Q: The target is a bacterial MIP18 family-like domain-containing protein.

Target sequence: MDFQDVPFYKDIEDPALSPLERAVIEALKSVYDPEIPVDIYELGLIYHIDCDTVAKKVIVYMTLTAPGCPVAGVMPDWVKEAIEKVDGVSDCTVEMVWDPPWTMEMMSLRAKIDLNMI

Starting minibinder sequence: PRAEYERQLARYRARMAALLASGDPRASRLIFHINVLLKLNTKPGVPPERVAARAQRVWDQIRAEDDPPPEDIEIFRDALRLLRFYNRYLRNQ

Predicted structure:
Amino acid sequence: MDFQDVPFYKDIEDPALSPLERAVIEALKSVYDPEIPVDIYELGLIYHIDCDTVAKKVIVYMTLTAPGCPVAGVMPDWVKEAIEKVDGVSDCTVEMVWDPPWTMEMMSLRAKIDLNMI
Amino acid sequence: PRAEYERQLARYRARMAALLASGDPRASRLIFHINVLLKLNTKPGVPPERVAARAQRVWDQIRAEDDPPPEDIEIFRDALRLLRFYNRYLRNQ
């Protein structure tokens, strides 16, 4: 899959969001890297979300701030668990993607402020 | 001690801004990791060994270059001064 429009980022109050998308985004905002005091959604780590309401399946395409991050082995499990608690989701698959590499420009404005980048 | 911390923070931020003005992606990545380190240090409940481990990883990334730019070393050193000042004088206030 070609990720030209990364990250996937929509304001939670965006009226174009489906109820399922909104709930998935809220679940993602509960997930943190233990060393980074900004949730993974605001960090811009989510590249794409594919919701299949008929199959009740969600596929999350995500990355990390660095390939050698200590939580690389467990973060996908945390994401899967958070999203599988959402009503209307029976299964979540997390696909790790490394291209394009994450850059700090992918952080939301709020995340940049919280981390004193601006 | 609060006023001195704020002065040191202002000096750090001025150096950070100068380094980011270069537009070099290396500088942006370094600044991100340093700012995460500084924020982690002030977060309640974080074990000191986790802060130390992140500081070591940042240093290791700087050293991975054969001839690391002096400004990378200088801003990391400034960050460590800020971190140590906070830990010594502000942490339990």

A: All structures and binding outcomes here are computed predictions, and none is an experimental measurement.

Q: What does the binder change p.Lys43Arg do?

A: Lys43 sits in a binder loop and only grazes target Pro34. The mutant scores far above the starting design and becomes the parent, the design on which further changes are made. Arg43 hydrogen-bonds to the backbone of Pro34, probably helped by its longer reach. Binder Leu20 also gains contact with target Met117, and binder Lys39 with target Leu115.

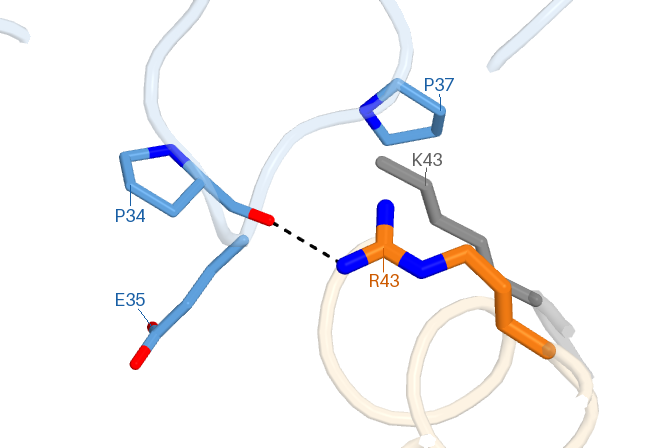
The p.Lys43Arg change beside target Pro34, Glu35 and Pro37, with the old side chain gray, the new one orange and target residues blue. These views use one predicted model apiece and draw its polar contacts as dashes; the text goes by what most predictions agree on, which may be fewer bonds.

Q: And p.Arg57His, in the binder's third helix?

A: Arg57 forms a salt bridge with target Glu35 and rests against target Pro70. The change is predicted to be very harmful, so the parent stays. The mutant cannot be placed reliably on the target. Histidine, shorter and mostly uncharged, presumably cannot sustain the bridge.

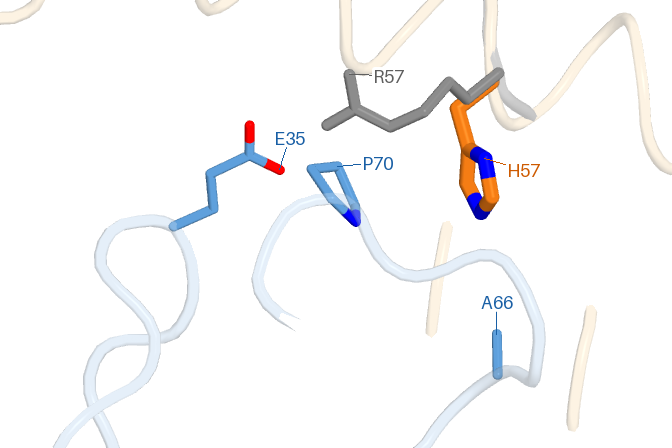
The p.Arg57His mutant laid onto the parent's pose, near target Glu35, Ala66 and Pro70.

Q: What about p.Ser28Thr, in the second helix?

A: Ser28 lies against target Met104. This mutant scores far below the parent. Thr28 still meets Met104, but contacts shift elsewhere: binder Phe32 loses target Leu43, binder Arg57 loses target Pro70, and binder Lys39 trades target Leu115 for Pro37. The added methyl group may crowd a close approach and nudge the helix.

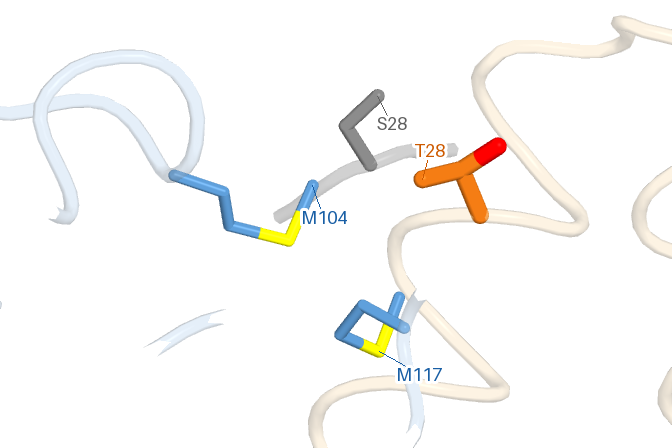
The p.Ser28Thr change beside target Met104 and Met117.

Q: How does p.Arg50Trp fare?

A: Arg50, in the third helix, just brushes target Glu35. Tryptophan here is predicted to be strongly harmful. It lies against target Pro34 and Glu35, while binder Phe32 leaves target Leu43 and Thr65 for Met104. Accommodating the large ring may disturb the fit, and a positive charge near Glu35 is gone too.

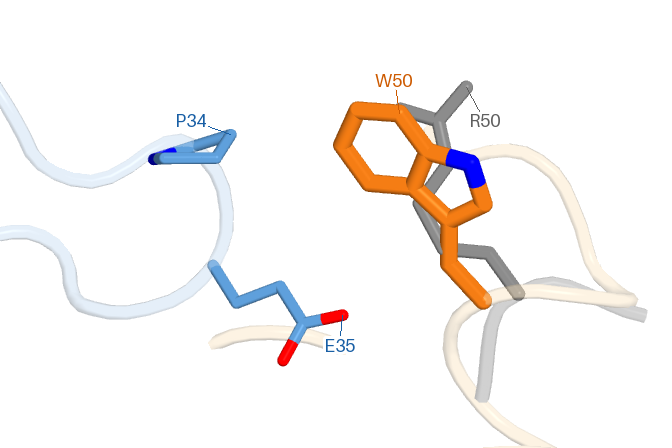
The p.Arg50Trp change with target Pro34 and Glu35.

Q: What happens with p.Met16Gln, in the first helix?

A: Met16 makes only glancing contact with target Asn116. The mutant scores above the parent and takes its place. Gln16 hydrogen-bonds to the backbone of Asn116, which likely explains the gain, since its amide supplies a donor that methionine lacks.

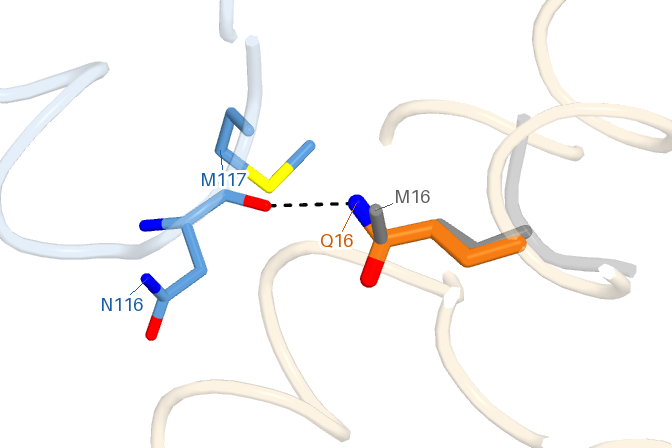
The p.Met16Gln change next to target Asn116 and Met117.

Q: And p.Arg13Gln, one turn away?

A: Arg13 leans on target Asn116 and hydrogen-bonds to it. The change is predicted to be harmful and is dropped. Gln13 has no lasting contact with the target, probably because it is too short to span the gap from this position.

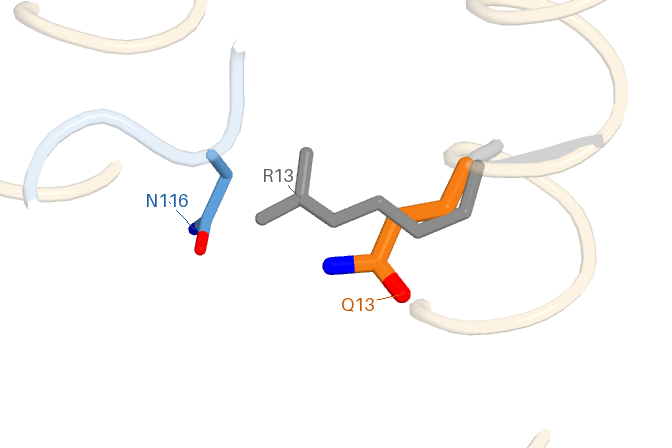
The p.Arg13Gln change with target Asn116.

Q: What comes of p.Lys39Leu?

A: Lys39, in the second helix, lies along target Pro37 and Leu115 and hydrogen-bonds to the backbone of target Asp114. The mutant scores far below the parent, and no dependable binding arrangement emerges. Lysine offers both a hydrocarbon stem and a charged tip, and leucine's lack of that tip is a plausible cause.

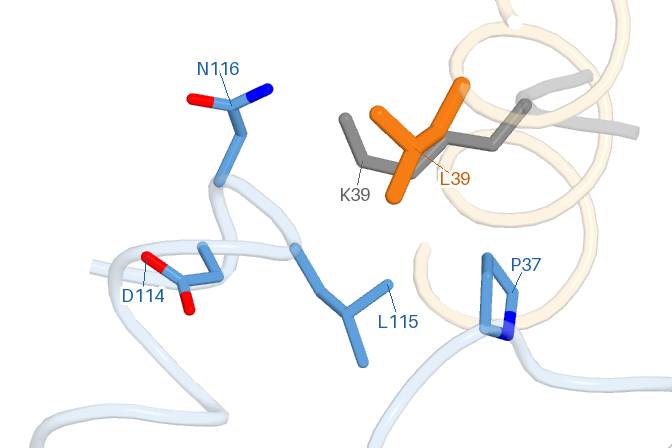
The p.Lys39Leu change among target Pro37, Asp114, Leu115 and Asn116.

Q: How about p.His33Gln, in the same helix?

A: His33 lightly touches target Thr65 and Ala66. This mutant scores below the parent. Gln33 makes no steady target contact, and neighbouring binder Phe32 loses target Leu43. The histidine ring may help seat this stretch of helix despite its light touch.

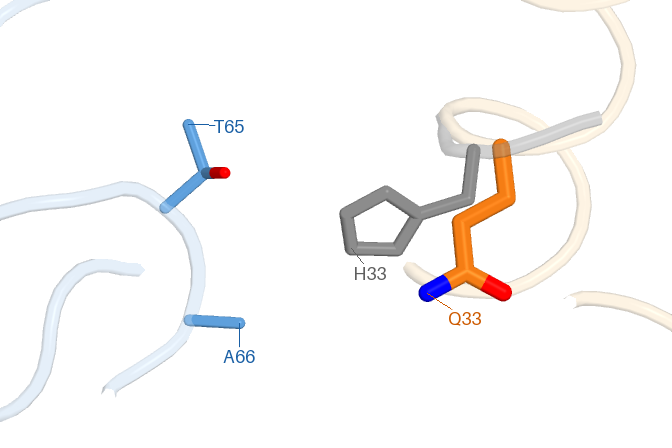
The p.His33Gln change near target Thr65 and Ala66.

Q: What do p.Ala3Glu and p.Ser28Gly do together?

A: Ala3, in the first helix, has no stable contact with the target, while Ser28 meets target Met104. The pair is predicted to be very helpful, and this mutant becomes the parent. Glu3 also stays off the target, and Gly28 only skims target Met104 and Met117. However, binder Arg29 now rests on target Trp102, and binder Val36 on target Leu115. Removing the side chain at 28 may let the helix settle closer, consistent with the threonine result, but neither change is tested alone.

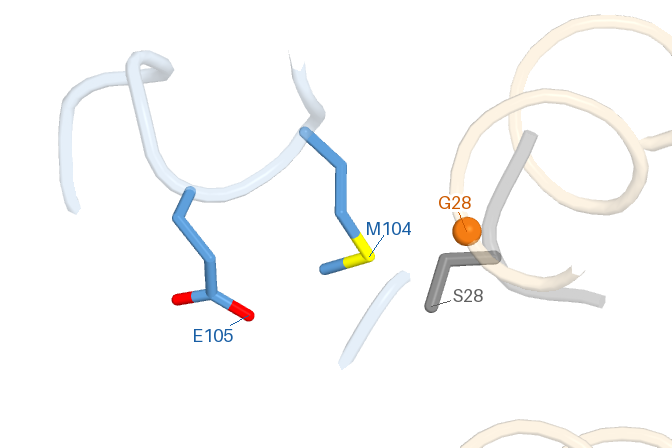
The p.Ser28Gly change beside target Met104 and Glu105.

Q: And p.Leu20Phe with p.Arg57Val?

A: In this parent, first-helix Leu20 grazes target Met104 and Met117, and Arg57 holds its bridge to target Glu35 and its contact with Pro70. The mutant scores far below the parent. Phe20 settles against Met117, but Val57 loses hold of the target. Binder Arg29 and His33 also part from target Trp102 and Thr65, respectively. The missing bridge is a likely contributor, though the effects cannot be separated.

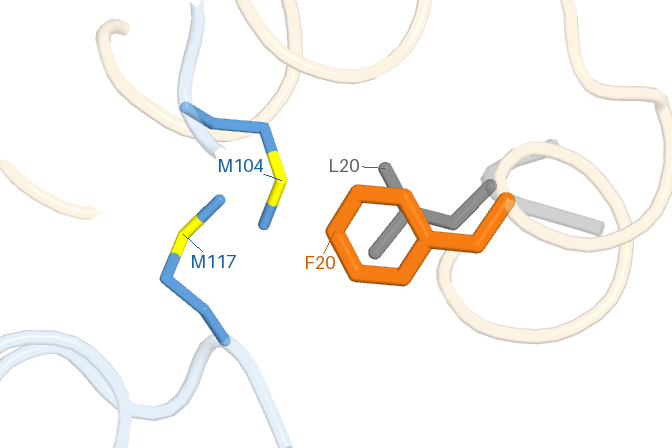
The p.Leu20Phe change with target Met104 and Met117.

Q: What about p.Arg29Gln with p.Phe32His?

A: Both sit in the second helix. Arg29 touches target Trp102, and Phe32 nestles among target Ile36, Leu43, Thr65, Trp102, Met107, Leu115 and Met117. The combination is predicted to be very harmful, leaving the binder's placement uncertain. Polar histidine probably suits that largely hydrophobic pocket poorly, although losing Arg29 may matter as well.

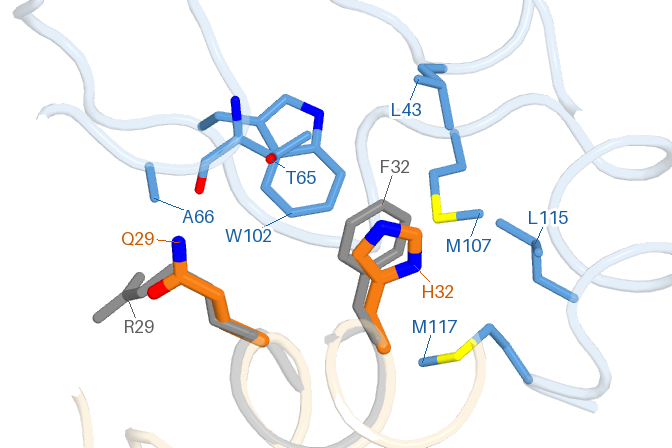
The p.Arg29Gln and p.Phe32His mutant laid onto the parent's pose, with target residues including Leu43, Trp102, Met107 and Leu115.

Q: How does p.Gln16Met combined with p.Leu20Phe turn out?

A: Gln16 bonds to the backbone of target Asn116, and Leu20 brushes target Met104 and Met117. The mutant scores below the parent. Phe20 presses against both methionines, but Met16 hardly reaches Asn116, and binder Arg13 stops packing against it. The added hydrophobic contact apparently fails to repay the lost hydrogen bond, though phenylalanine's own effect remains unknown.

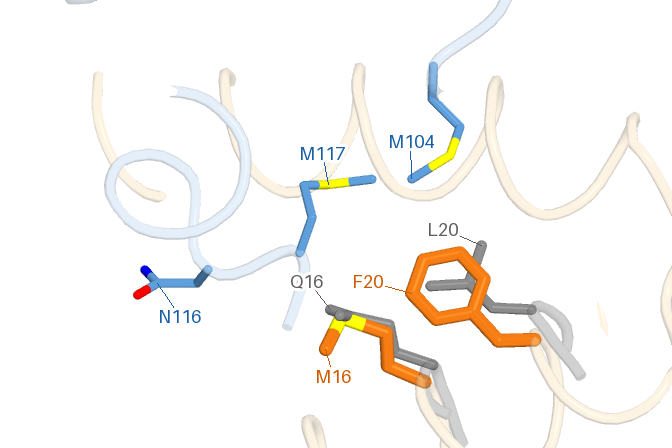
The p.Gln16Met and p.Leu20Phe changes near target Met104, Asn116 and Met117.

Q: And p.Pro25Arg with p.Arg57Gln?

A: Pro25, at the start of the second helix, skims target Thr103, while Arg57 engages target Glu35 and Pro70. Together the changes are predicted to be harmful. Arg25 lies against Thr103, and Gln57 keeps Pro70 but loses the salt bridge. Binder Arg29 leaves target Trp102. Binder Arg50 now bridges to Glu35, which may partly make up for the charge missing at 57.

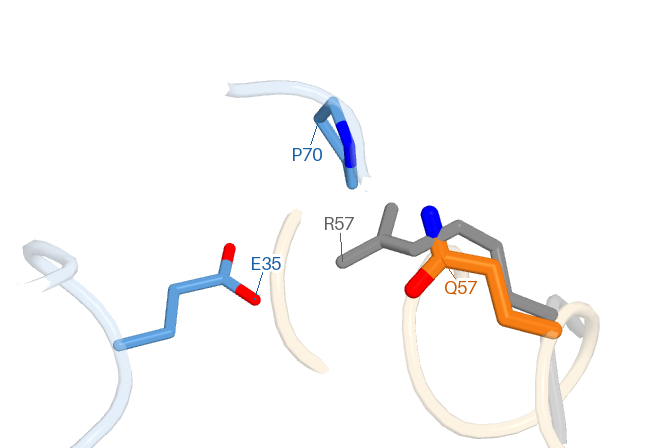
The p.Arg57Gln change beside target Glu35 and Pro70.

Q: What is the effect of p.His33Asn with p.Arg54Tyr?

A: His33 rests on target Thr65 in this parent, and third-helix Arg54 forms a salt bridge with target Glu35. The mutant scores far below the parent. Asn33 has no steady target contact, and Tyr54 scarcely meets Glu35. Binder Arg13 and Arg29 gain hydrogen bonds to the target backbone, but binder Phe32 loses target Leu43 and Thr65. Both the lost bridge and the looser pocket could contribute.

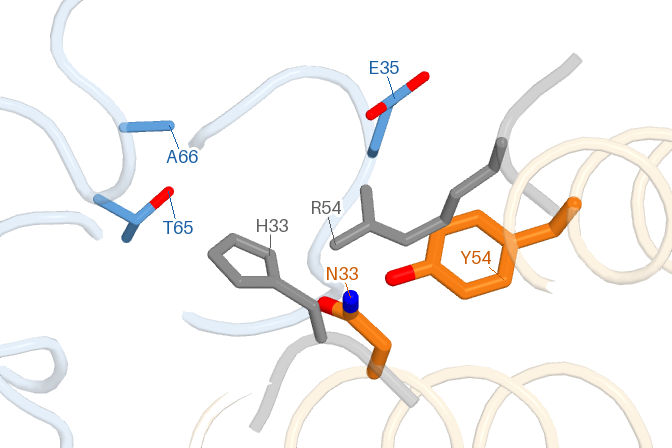
The p.His33Asn and p.Arg54Tyr changes with target Glu35, Thr65 and Ala66.

Q: What does p.Leu40Gln do?

A: Leu40, late in the second helix, lies against target Glu35. The change is predicted to be strongly harmful. Gln40 meets target Pro37 instead, binder Arg43 loses its bond to target Pro34, and binder His33 leaves target Thr65. Leucine's nonpolar shape may keep this target loop aligned with the binder.

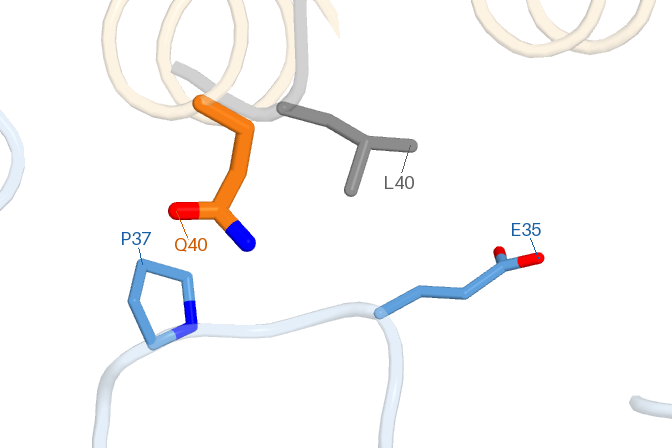
The p.Leu40Gln change near target Glu35 and Pro37.

Q: How about p.Phe32Arg?

A: Phe32 occupies the pocket lined by target Trp102, Met107, Leu115 and their neighbours. The mutant scores far below the parent and has no trustworthy modelled pose. Burying a charge among these hydrophobic side chains is likely to be costly.

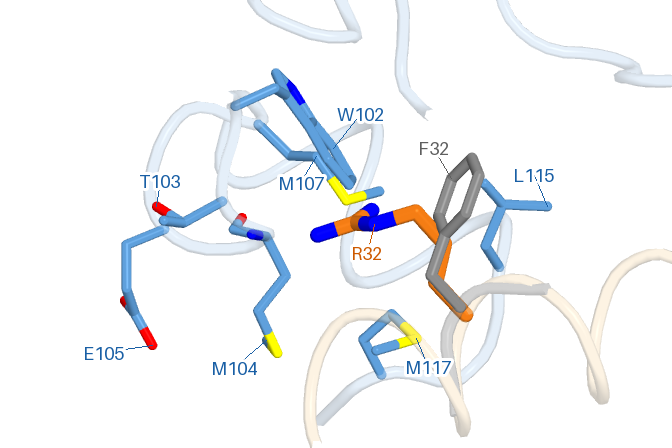
The p.Phe32Arg mutant laid onto the parent's pose, with target residues including Trp102, Met107, Leu115 and Met117.

Q: And p.Val36Arg, a turn further along?

A: Val36 fits against target Ile36 and Leu115. Arginine is predicted to be very harmful here, and the complex is too uncertain to assign contacts. A long, charged side chain probably finds neither room nor suitable surroundings between those nonpolar residues.

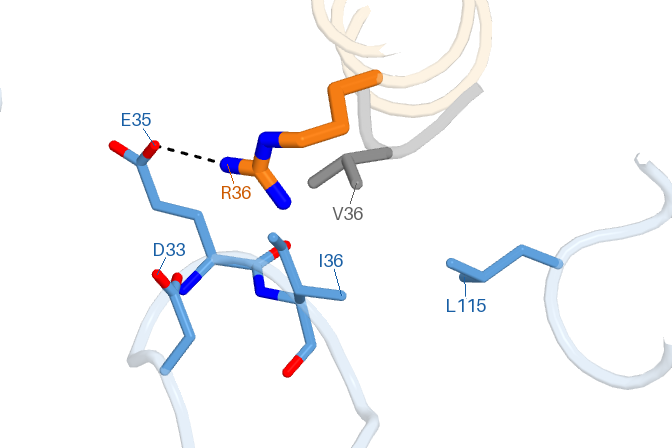
The p.Val36Arg change among target Asp33, Glu35, Ile36 and Leu115.

Q: What happens with p.Leu40Trp?

A: The parent's Leu40 rests against target Glu35. This mutant scores far below the parent. Trp40 keeps that contact, yet binder Arg43 and His33 again lose target Pro34 and Thr65, respectively. Since glutamine brings the same losses, the position seems to depend on leucine's size and shape as well as its hydrophobicity.

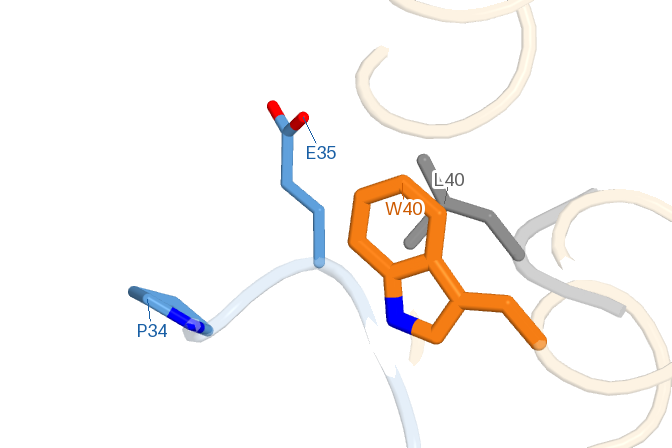
The p.Leu40Trp change beside target Pro34 and Glu35.

Q: How does p.Arg54Asn fare?

A: Arg54 pairs with the negative charge of target Glu35. Replacing it is predicted to be highly harmful, and no reliable pose results. Short, neutral asparagine cannot form the salt bridge, which probably accounts for the loss.

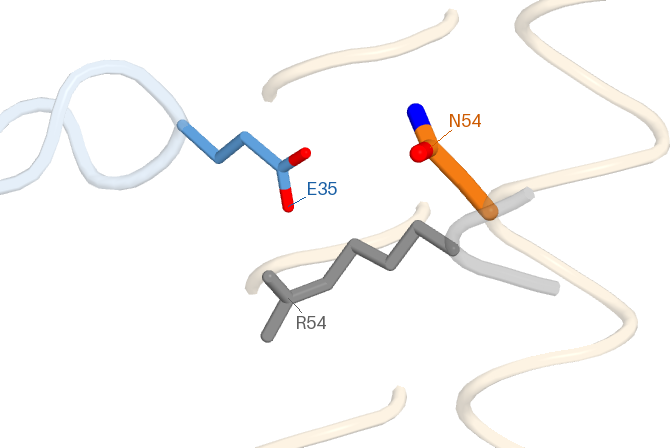
The p.Arg54Asn mutant laid onto the parent's pose, near target Glu35.

Q: Which design comes out best overall?

A: It is the parent carrying p.Ala3Glu, p.Met16Gln, p.Ser28Gly and p.Lys43Arg. It scores far above the starting design, and its interface is predicted with confidence.

Final sequence: PREEYERQLARYRARQAALLASGDPRAGRLIFHINVLLKLNTRPGVPPERVAARAQRVWDQIRAEDDPPPEDIEIFRDALRLLRFYNRYLRNQ

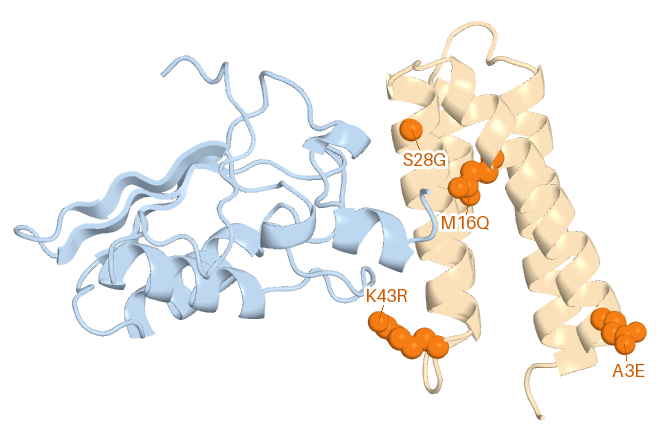
The whole final complex, with the target pale blue, the binder pale orange and side chains that differ from the start as orange spheres.

Q: What does this target want from a binder?

A: The predictions favor a hydrophobic centre on the binder's second helix: Phe32 in the pocket around target Trp102, Met107 and Leu115, and Val36 against target Ile36 and Leu115. Arginine is disfavored at both. Around target Glu35, they favor long, positive side chains at binder 54 and 57, and leucine over glutamine or tryptophan at binder 40.

They also favor hydrogen-bond donors that reach the target backbone, from binder Gln16 to Asn116, Lys39 to Asp114, and Arg43 to Pro34. Binder Asn35 bonds to the backbone of target Leu115 and Asn116, and binder Ile31 meets target Met117, though neither is varied.

At the binder's edges, the predictions support keeping Arg13, His33 and Arg50, and keeping position 28 small, although glycine is tested only alongside Glu3. They argue against adding bulk at 28, 40 or 50, and against giving up a salt bridge or hydrogen bond for extra packing elsewhere.